# Changing an antibody Fv against a DUF4325 domain-containing protein

The target was a DUF4325 domain-containing protein from Lachnospiraceae: MVNIEIRIDVPDNVSIVAGPGPGRDAYKRNKHVIDIDCMNIISFPAHVNRIIGSFFTGFFEELRKNMTPGEIKEHFAFEESMQCYESAMQAFNKYIADNE

The starting Fv, numbered sequentially along each chain: VH: QVQLQHSGGGLEQPGGSLRISCAASGFTYKYYRTSWVRQAPGKGLQWVSTISEESGNPHYADSVRGRFTVSRDTSKNMVYLQMNSLRVEDTALYYCVKIYPGKQFWGQGTLVTVSS VL: DIQMTQSPATLSVSPGETVTLSCRASQSVGYHLAWYRHKAGQAPMILVSGANNLASGAPARFSGSGYGTEFTLTITSLQSEDFAVYYCLQKDNYTRTFGQGTKVEVK

All structures and binding effects here were computed, and none was measured.

## Round 1: heavy tyrosine 31 to asparagine, light histidine 32 to tryptophan

Heavy Tyr31, in CDR-H1, lay against the target's Gly70, Glu71 and Glu74. Light His32, in CDR-L1, touched target His32 and hydrogen-bonded to the backbone of Lys31, His32 and Ile34.

I'd call this pair a big loser for predicted binding. The complex could not be modelled reliably, so the starting design remained the reference, the best so far. Lost packing or tryptophan's bulk could have been responsible.

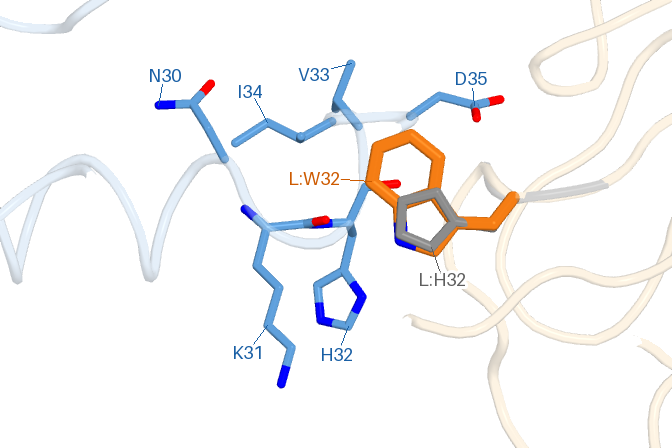
Light histidine 32 to tryptophan, overlaid on the earlier pose near target Lys31, His32 and Ile34, with the old side chain gray, the new orange and the target blue. The close-ups each come from a single predicted structure, whose polar contacts are dashed; only those that persist from model to model count as bonds in the text.

## Round 2: light leucine 54 to isoleucine

Light Leu54, in CDR-L2, only grazed the target's Met1 and Val2.

Think of this change as neutral for predicted binding. Isoleucine just brushed Val2, and a swap of similar hydrophobic residues at the rim probably had little to offer. The reference stood.

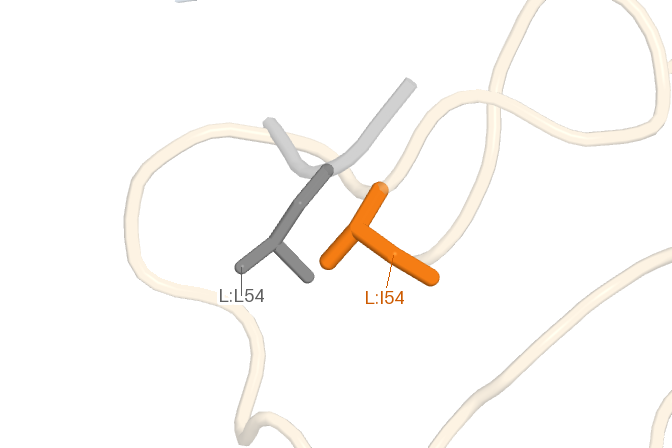
Light leucine 54 to isoleucine, with no target residue near enough to draw.

## Round 3: light tyrosine 94 to lysine

Light Tyr94, in CDR-L3, rested on the target's Ile36 and Asn66.

With lysine here, the binder was predicted to bind far less avidly, and the change was dropped. No dependable pose emerged. A flexible, charged chain was probably a poor substitute for a ring covering hydrophobic Ile36.

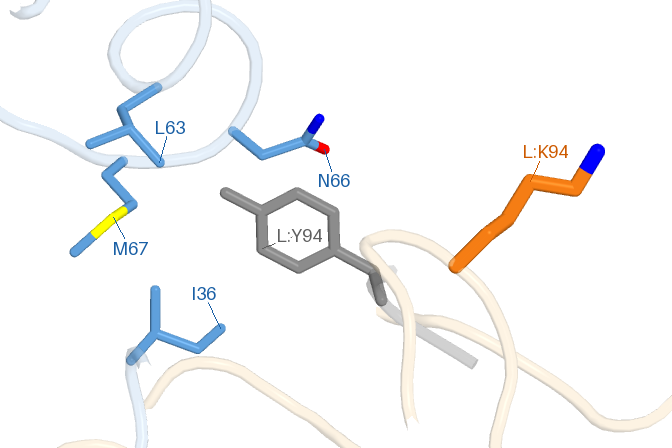
Light tyrosine 94 to lysine, overlaid on the earlier pose near target Ile36 and Asn66.

## Round 4: light glycine 30 to phenylalanine

Light Gly30, in CDR-L1, had only glancing contact with target His32.

The change left the modelled grip about as it was. The new ring did pack against target His32, so there was room for bulk, but the extra contact apparently added little. Glycine stayed.

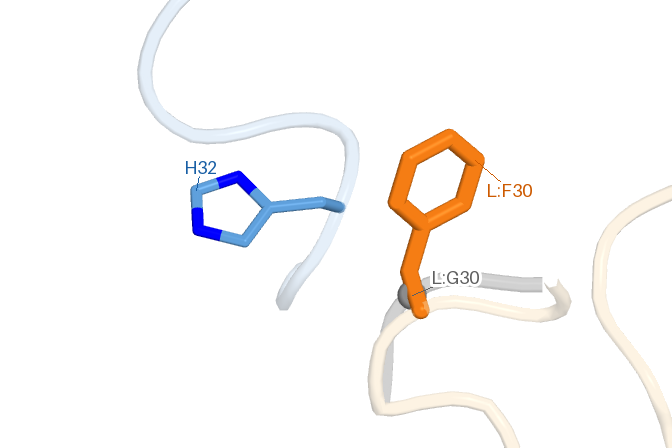
Light glycine 30 to phenylalanine, beside target His32.

## Round 5: light arginine 96 to histidine

Light Arg96, in CDR-L3, formed a salt bridge with target Asp37.

I'd call histidine neutral for predicted binding, and it was not kept. It made no lasting target contact, while light Lys91 gained packing on Asp37. The bridge may have been dispensable because Lys91 and heavy Arg33 also paired with that aspartate.

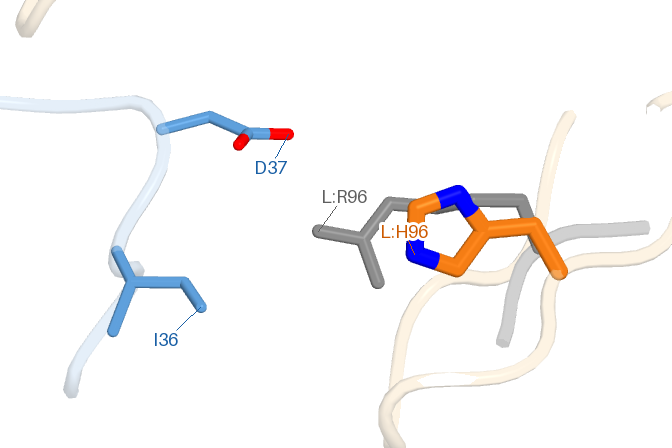
Light arginine 96 to histidine, near target Ile36 and Asp37.

## Round 6: heavy glutamate 54 to aspartate

Heavy Glu54, in CDR-H2, sat against the target's Thr68 and Glu71.

Think of aspartate as an upgrade to predicted binding, and this design became the reference. Asp54 kept that packing and added a hydrogen bond to Thr68. The shorter chain seemed to position its carboxylate well enough to outweigh the like charge of nearby Glu71.

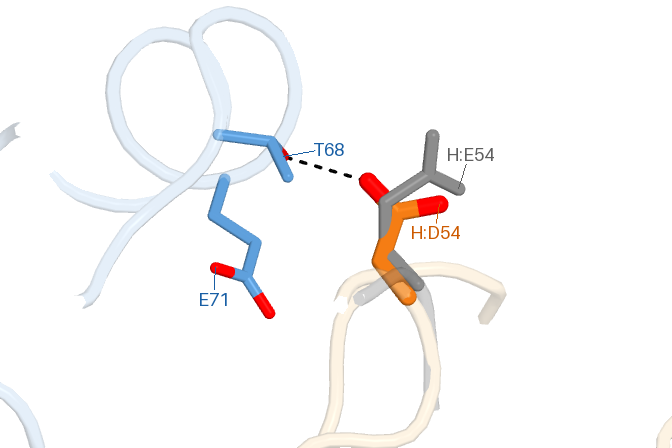
Heavy glutamate 54 to aspartate, beside target Thr68 and Glu71.

## Round 7: light asparagine 53 to glycine

Light Asn53, in CDR-L2, leaned on target Val2.

With glycine, the binder was expected to bind much as before. Contact with Val2 became faint, suggesting that this packing contributed little. Asparagine was retained.

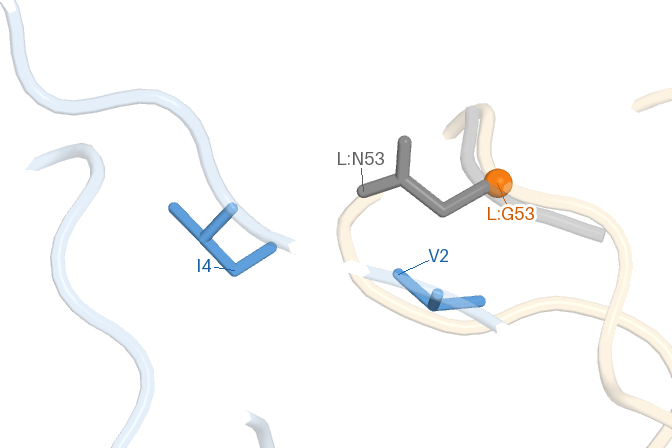
Light asparagine 53 to glycine, near target Val2 and Ile4.

## Round 8: heavy arginine 33 to alanine

Heavy Arg33, in CDR-H1, packed against target Ile36, hydrogen-bonded to its backbone and made a salt bridge with Asp37.

The change greatly loosened the predicted grip and was discarded. The model found no trustworthy pose. Alanine has neither the reach nor the charge of arginine, so it probably removed an anchor on this target loop.

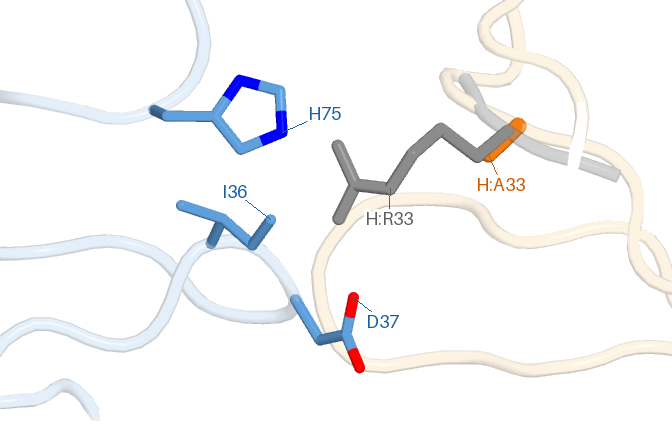
Heavy arginine 33 to alanine, overlaid on the earlier pose near target Ile36, Asp37 and His75.

## Round 9: heavy glycine 102 to phenylalanine, light histidine 32 to phenylalanine

Heavy Gly102, in CDR-H3, shared a backbone hydrogen bond with target Asp37. Light His32 bonded to the target backbone at Lys31 and Ile34 and touched target His32.

I'd call this pair a major loser for predicted binding, so the reference held. The pose was again unreliable. Phenylalanine cannot supply histidine's hydrogen bonds and might also have crowded heavy position 102, but the effects could not be separated.

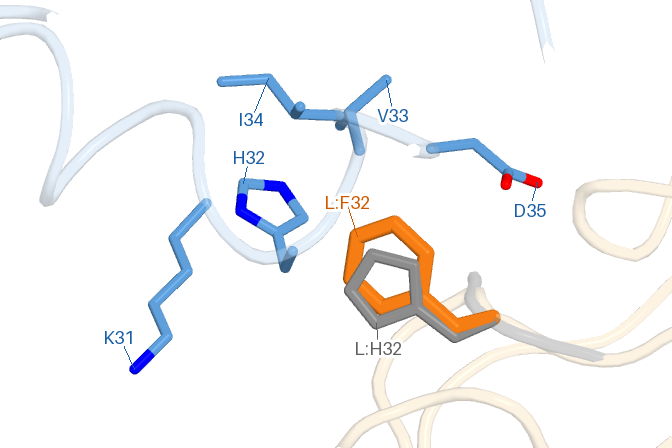
Light histidine 32 to phenylalanine, overlaid on the earlier pose near target Lys31, His32 and Ile34.

## Round 10: heavy glycine 102 to asparagine

Heavy Gly102 met target Asp37 through its backbone alone.

Think of asparagine as an upgrade to computed binding, and it joined Asp54 in the reference. The backbone bond survived, while Asn102 also hydrogen-bonded to target Asn3 and the Met39 backbone and packed on Cys38. Light Lys91 gained packing on Asp37. A compact amide, both donor and acceptor, apparently reached polar partners that glycine left unused.

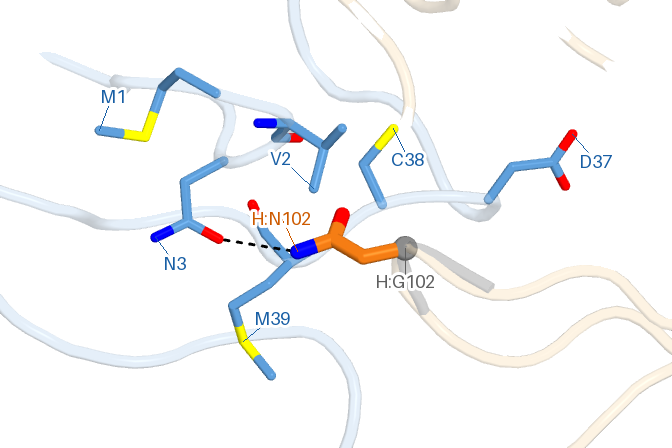
Heavy glycine 102 to asparagine, among target Asn3, Asp37, Cys38 and Met39.

## Round 11: heavy proline 101 to asparagine

Heavy Pro101, in CDR-H3, nestled against the target's Cys38, Met39 and His75.

With asparagine here, the binder was predicted to bind far less avidly, and proline stayed. No convincing pose was found. Proline probably supplied both a nonpolar surface and a stiff backbone that held its neighbours in place.

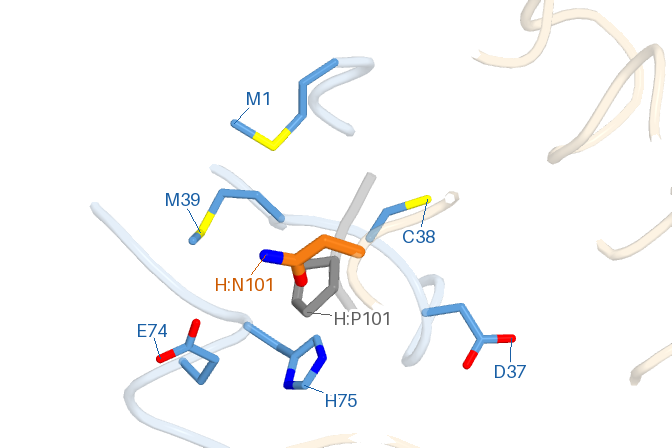
Heavy proline 101 to asparagine, near target Cys38, Met39 and His75.

## Round 12: light glycine 30 to arginine

Light Gly30 still only skimmed target His32.

The change sharply loosened the modelled grip and was rejected. Arg30 packed on target His32 but brought positive charge close to Lys31, and light Tyr31 lost its backbone bond to target His32. Since phenylalanine had been tolerated, charge was a likelier cause than size.

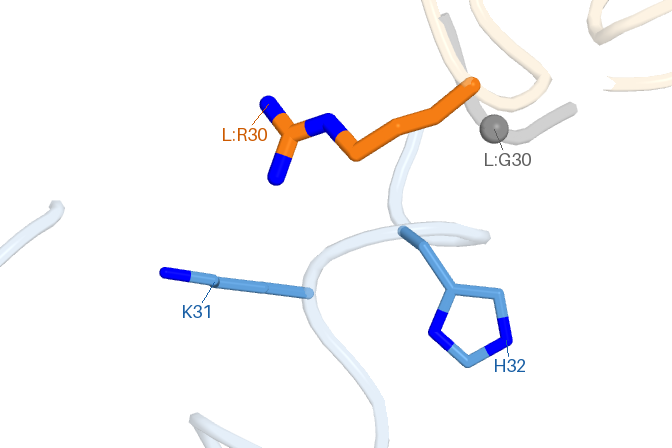
Light glycine 30 to arginine, beside target Lys31 and His32.

## Round 13: light histidine 32 to tyrosine

Light His32 lay on target His32 and bonded to the backbone of Lys31 and Ile34.

I'd call tyrosine a big loser for predicted binding, and histidine stayed. Tyr32 kept those contacts and added packing on Ile34. However, light Tyr31 lost its backbone bond to target His32, and light Tyr94 lost its packing on Ile36. The larger ring seemed to displace other contacts, which could also explain the rounds with tryptophan and phenylalanine here.

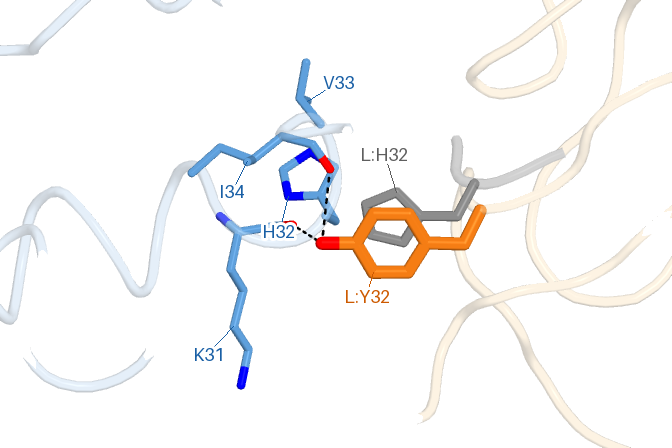
Light histidine 32 to tyrosine, beside target Lys31, His32 and Ile34.

## Round 14: heavy tyrosine 100 to phenylalanine

Heavy Tyr100, in CDR-H3, hydrogen-bonded to target Glu74.

Think of phenylalanine as a downgrade to predicted binding, and it was not adopted. Phe100 merely grazed Asp37, and light Lys91 lost its packing there. Only a hydroxyl had been removed, which pointed to the value of its bond with Glu74.

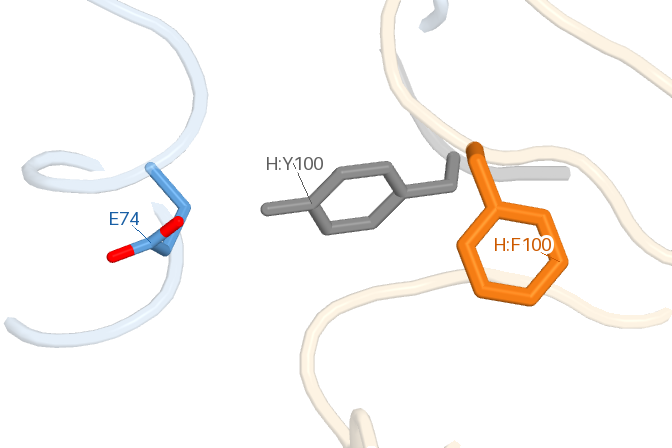
Heavy tyrosine 100 to phenylalanine, near target Glu74.

## Round 15: heavy asparagine 57 to isoleucine, light lysine 91 to histidine

Heavy Asn57, in CDR-H2, was only just in reach of target Lys65 and Asn66. Light Lys91, in CDR-L3, made salt bridges with Asp35 and Asp37 and packed on the latter.

With both changes, the binder was predicted to bind more avidly, and both entered the reference. Ile57 packed against Asn66. His91 hydrogen-bonded to Asp35 and still packed on Asp37, while light His32 gained contact with Asp35. Closer packing at either site might have helped, and this round alone could not assign the credit.

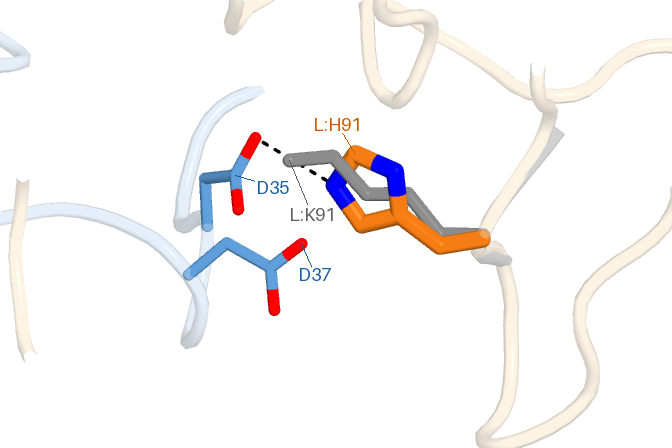
Light lysine 91 to histidine, beside target Asp35 and Asp37.

## Round 16: heavy tyrosine 31 to threonine, light arginine 96 to lysine

Heavy Tyr31 covered target Gly70, Glu71 and Glu74, and light Arg96 paired with Asp37.

Together the changes greatly loosened the predicted grip, and neither was kept. Lys96 preserved the salt bridge, while Thr31 touched the glutamates but no longer Gly70. The missing ring was the likelier cause, since light position 96 had tolerated histidine, though that was before light Lys91 was replaced.

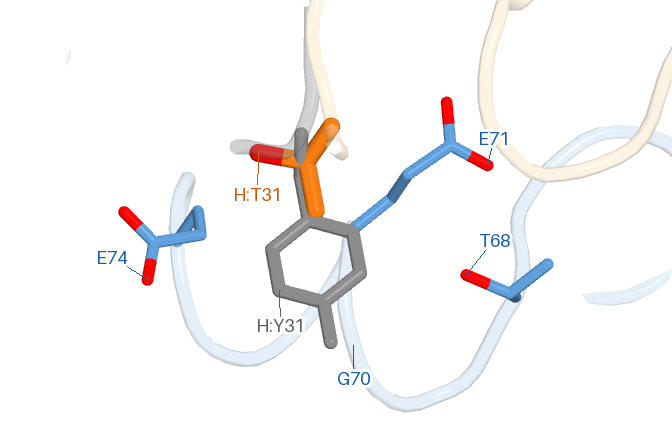
Heavy tyrosine 31 to threonine, near target Gly70, Glu71 and Glu74.

## Round 17: light histidine 91 to lysine

Light His91 hydrogen-bonded to target Asp35 and rested on Asp37.

I'd call the return to lysine neutral for predicted binding, so histidine stayed. The salt bridges to Asp35 and Asp37 came back and light Ser49 gained a hydrogen bond to Asp35, while light His32 lost its packing there. These arrangements seemed equivalent, suggesting that heavy Ile57 had supplied most of the gain in round 15.

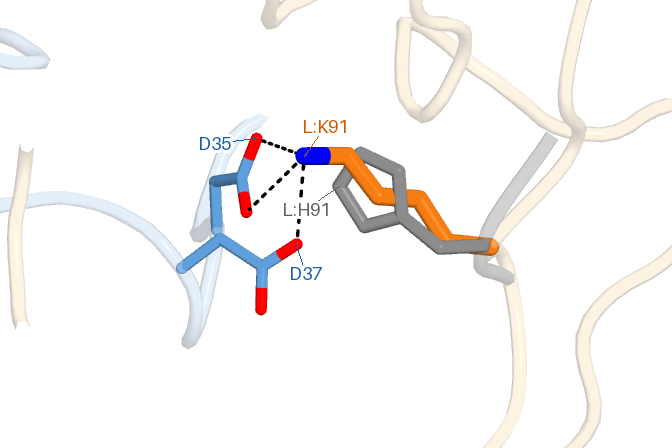
Light histidine 91 to lysine, beside target Asp35 and Asp37.

## The resulting design

The best design came from round 15 and carried heavy Asp54, Ile57 and Asn102 with light His91. It was predicted to bind far better than the start, with a confidently modelled interface.

Its sequence was: VH: QVQLQHSGGGLEQPGGSLRISCAASGFTYKYYRTSWVRQAPGKGLQWVSTISEDSGIPHYADSVRGRFTVSRDTSKNMVYLQMNSLRVEDTALYYCVKIYPNKQFWGQGTLVTVSS VL: DIQMTQSPATLSVSPGETVTLSCRASQSVGYHLAWYRHKAGQAPMILVSGANNLASGAPARFSGSGYGTEFTLTITSLQSEDFAVYYCLQHDNYTRTFGQGTKVEVK

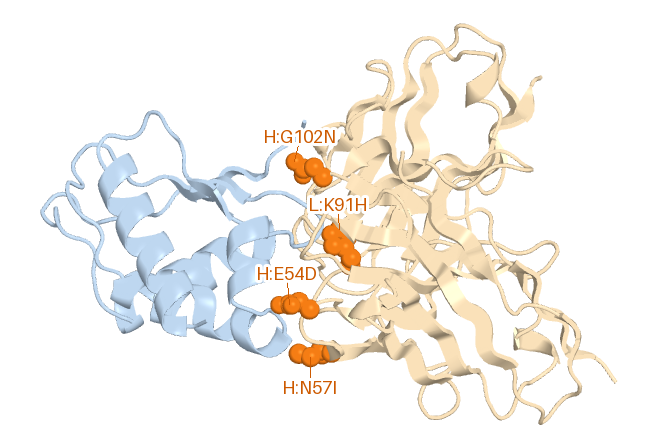
The final complex, with the target pale blue, the binder pale orange and the side chains that differ from the start as orange spheres.

## What this target wanted from a binder

The predictions favored a close fit around the target loop from Ile34 to Met39. That meant a long, positive arginine at heavy 33, proline at heavy 101, a compact amide at heavy 102, an aromatic ring at light 94 and the small, polar ring of histidine at light 32. Light 91 accepted histidine or lysine, and the salt bridge from light 96 appeared optional, at least alongside Lys91.

From target Asn66 to Glu74, the predictions favored hydrophobic packing at heavy 57, a short hydrogen-bonding aspartate at heavy 54 and a tyrosine hydroxyl at heavy 100. Heavy Tyr31 also looked worth keeping, although it was never changed alone.

They argued against larger rings at light 32, positive charge near target Lys31, lysine at light 94, and giving up heavy Arg33 or Pro101. Changes at light 53 and 54, by the target's N-terminus, made little computed difference.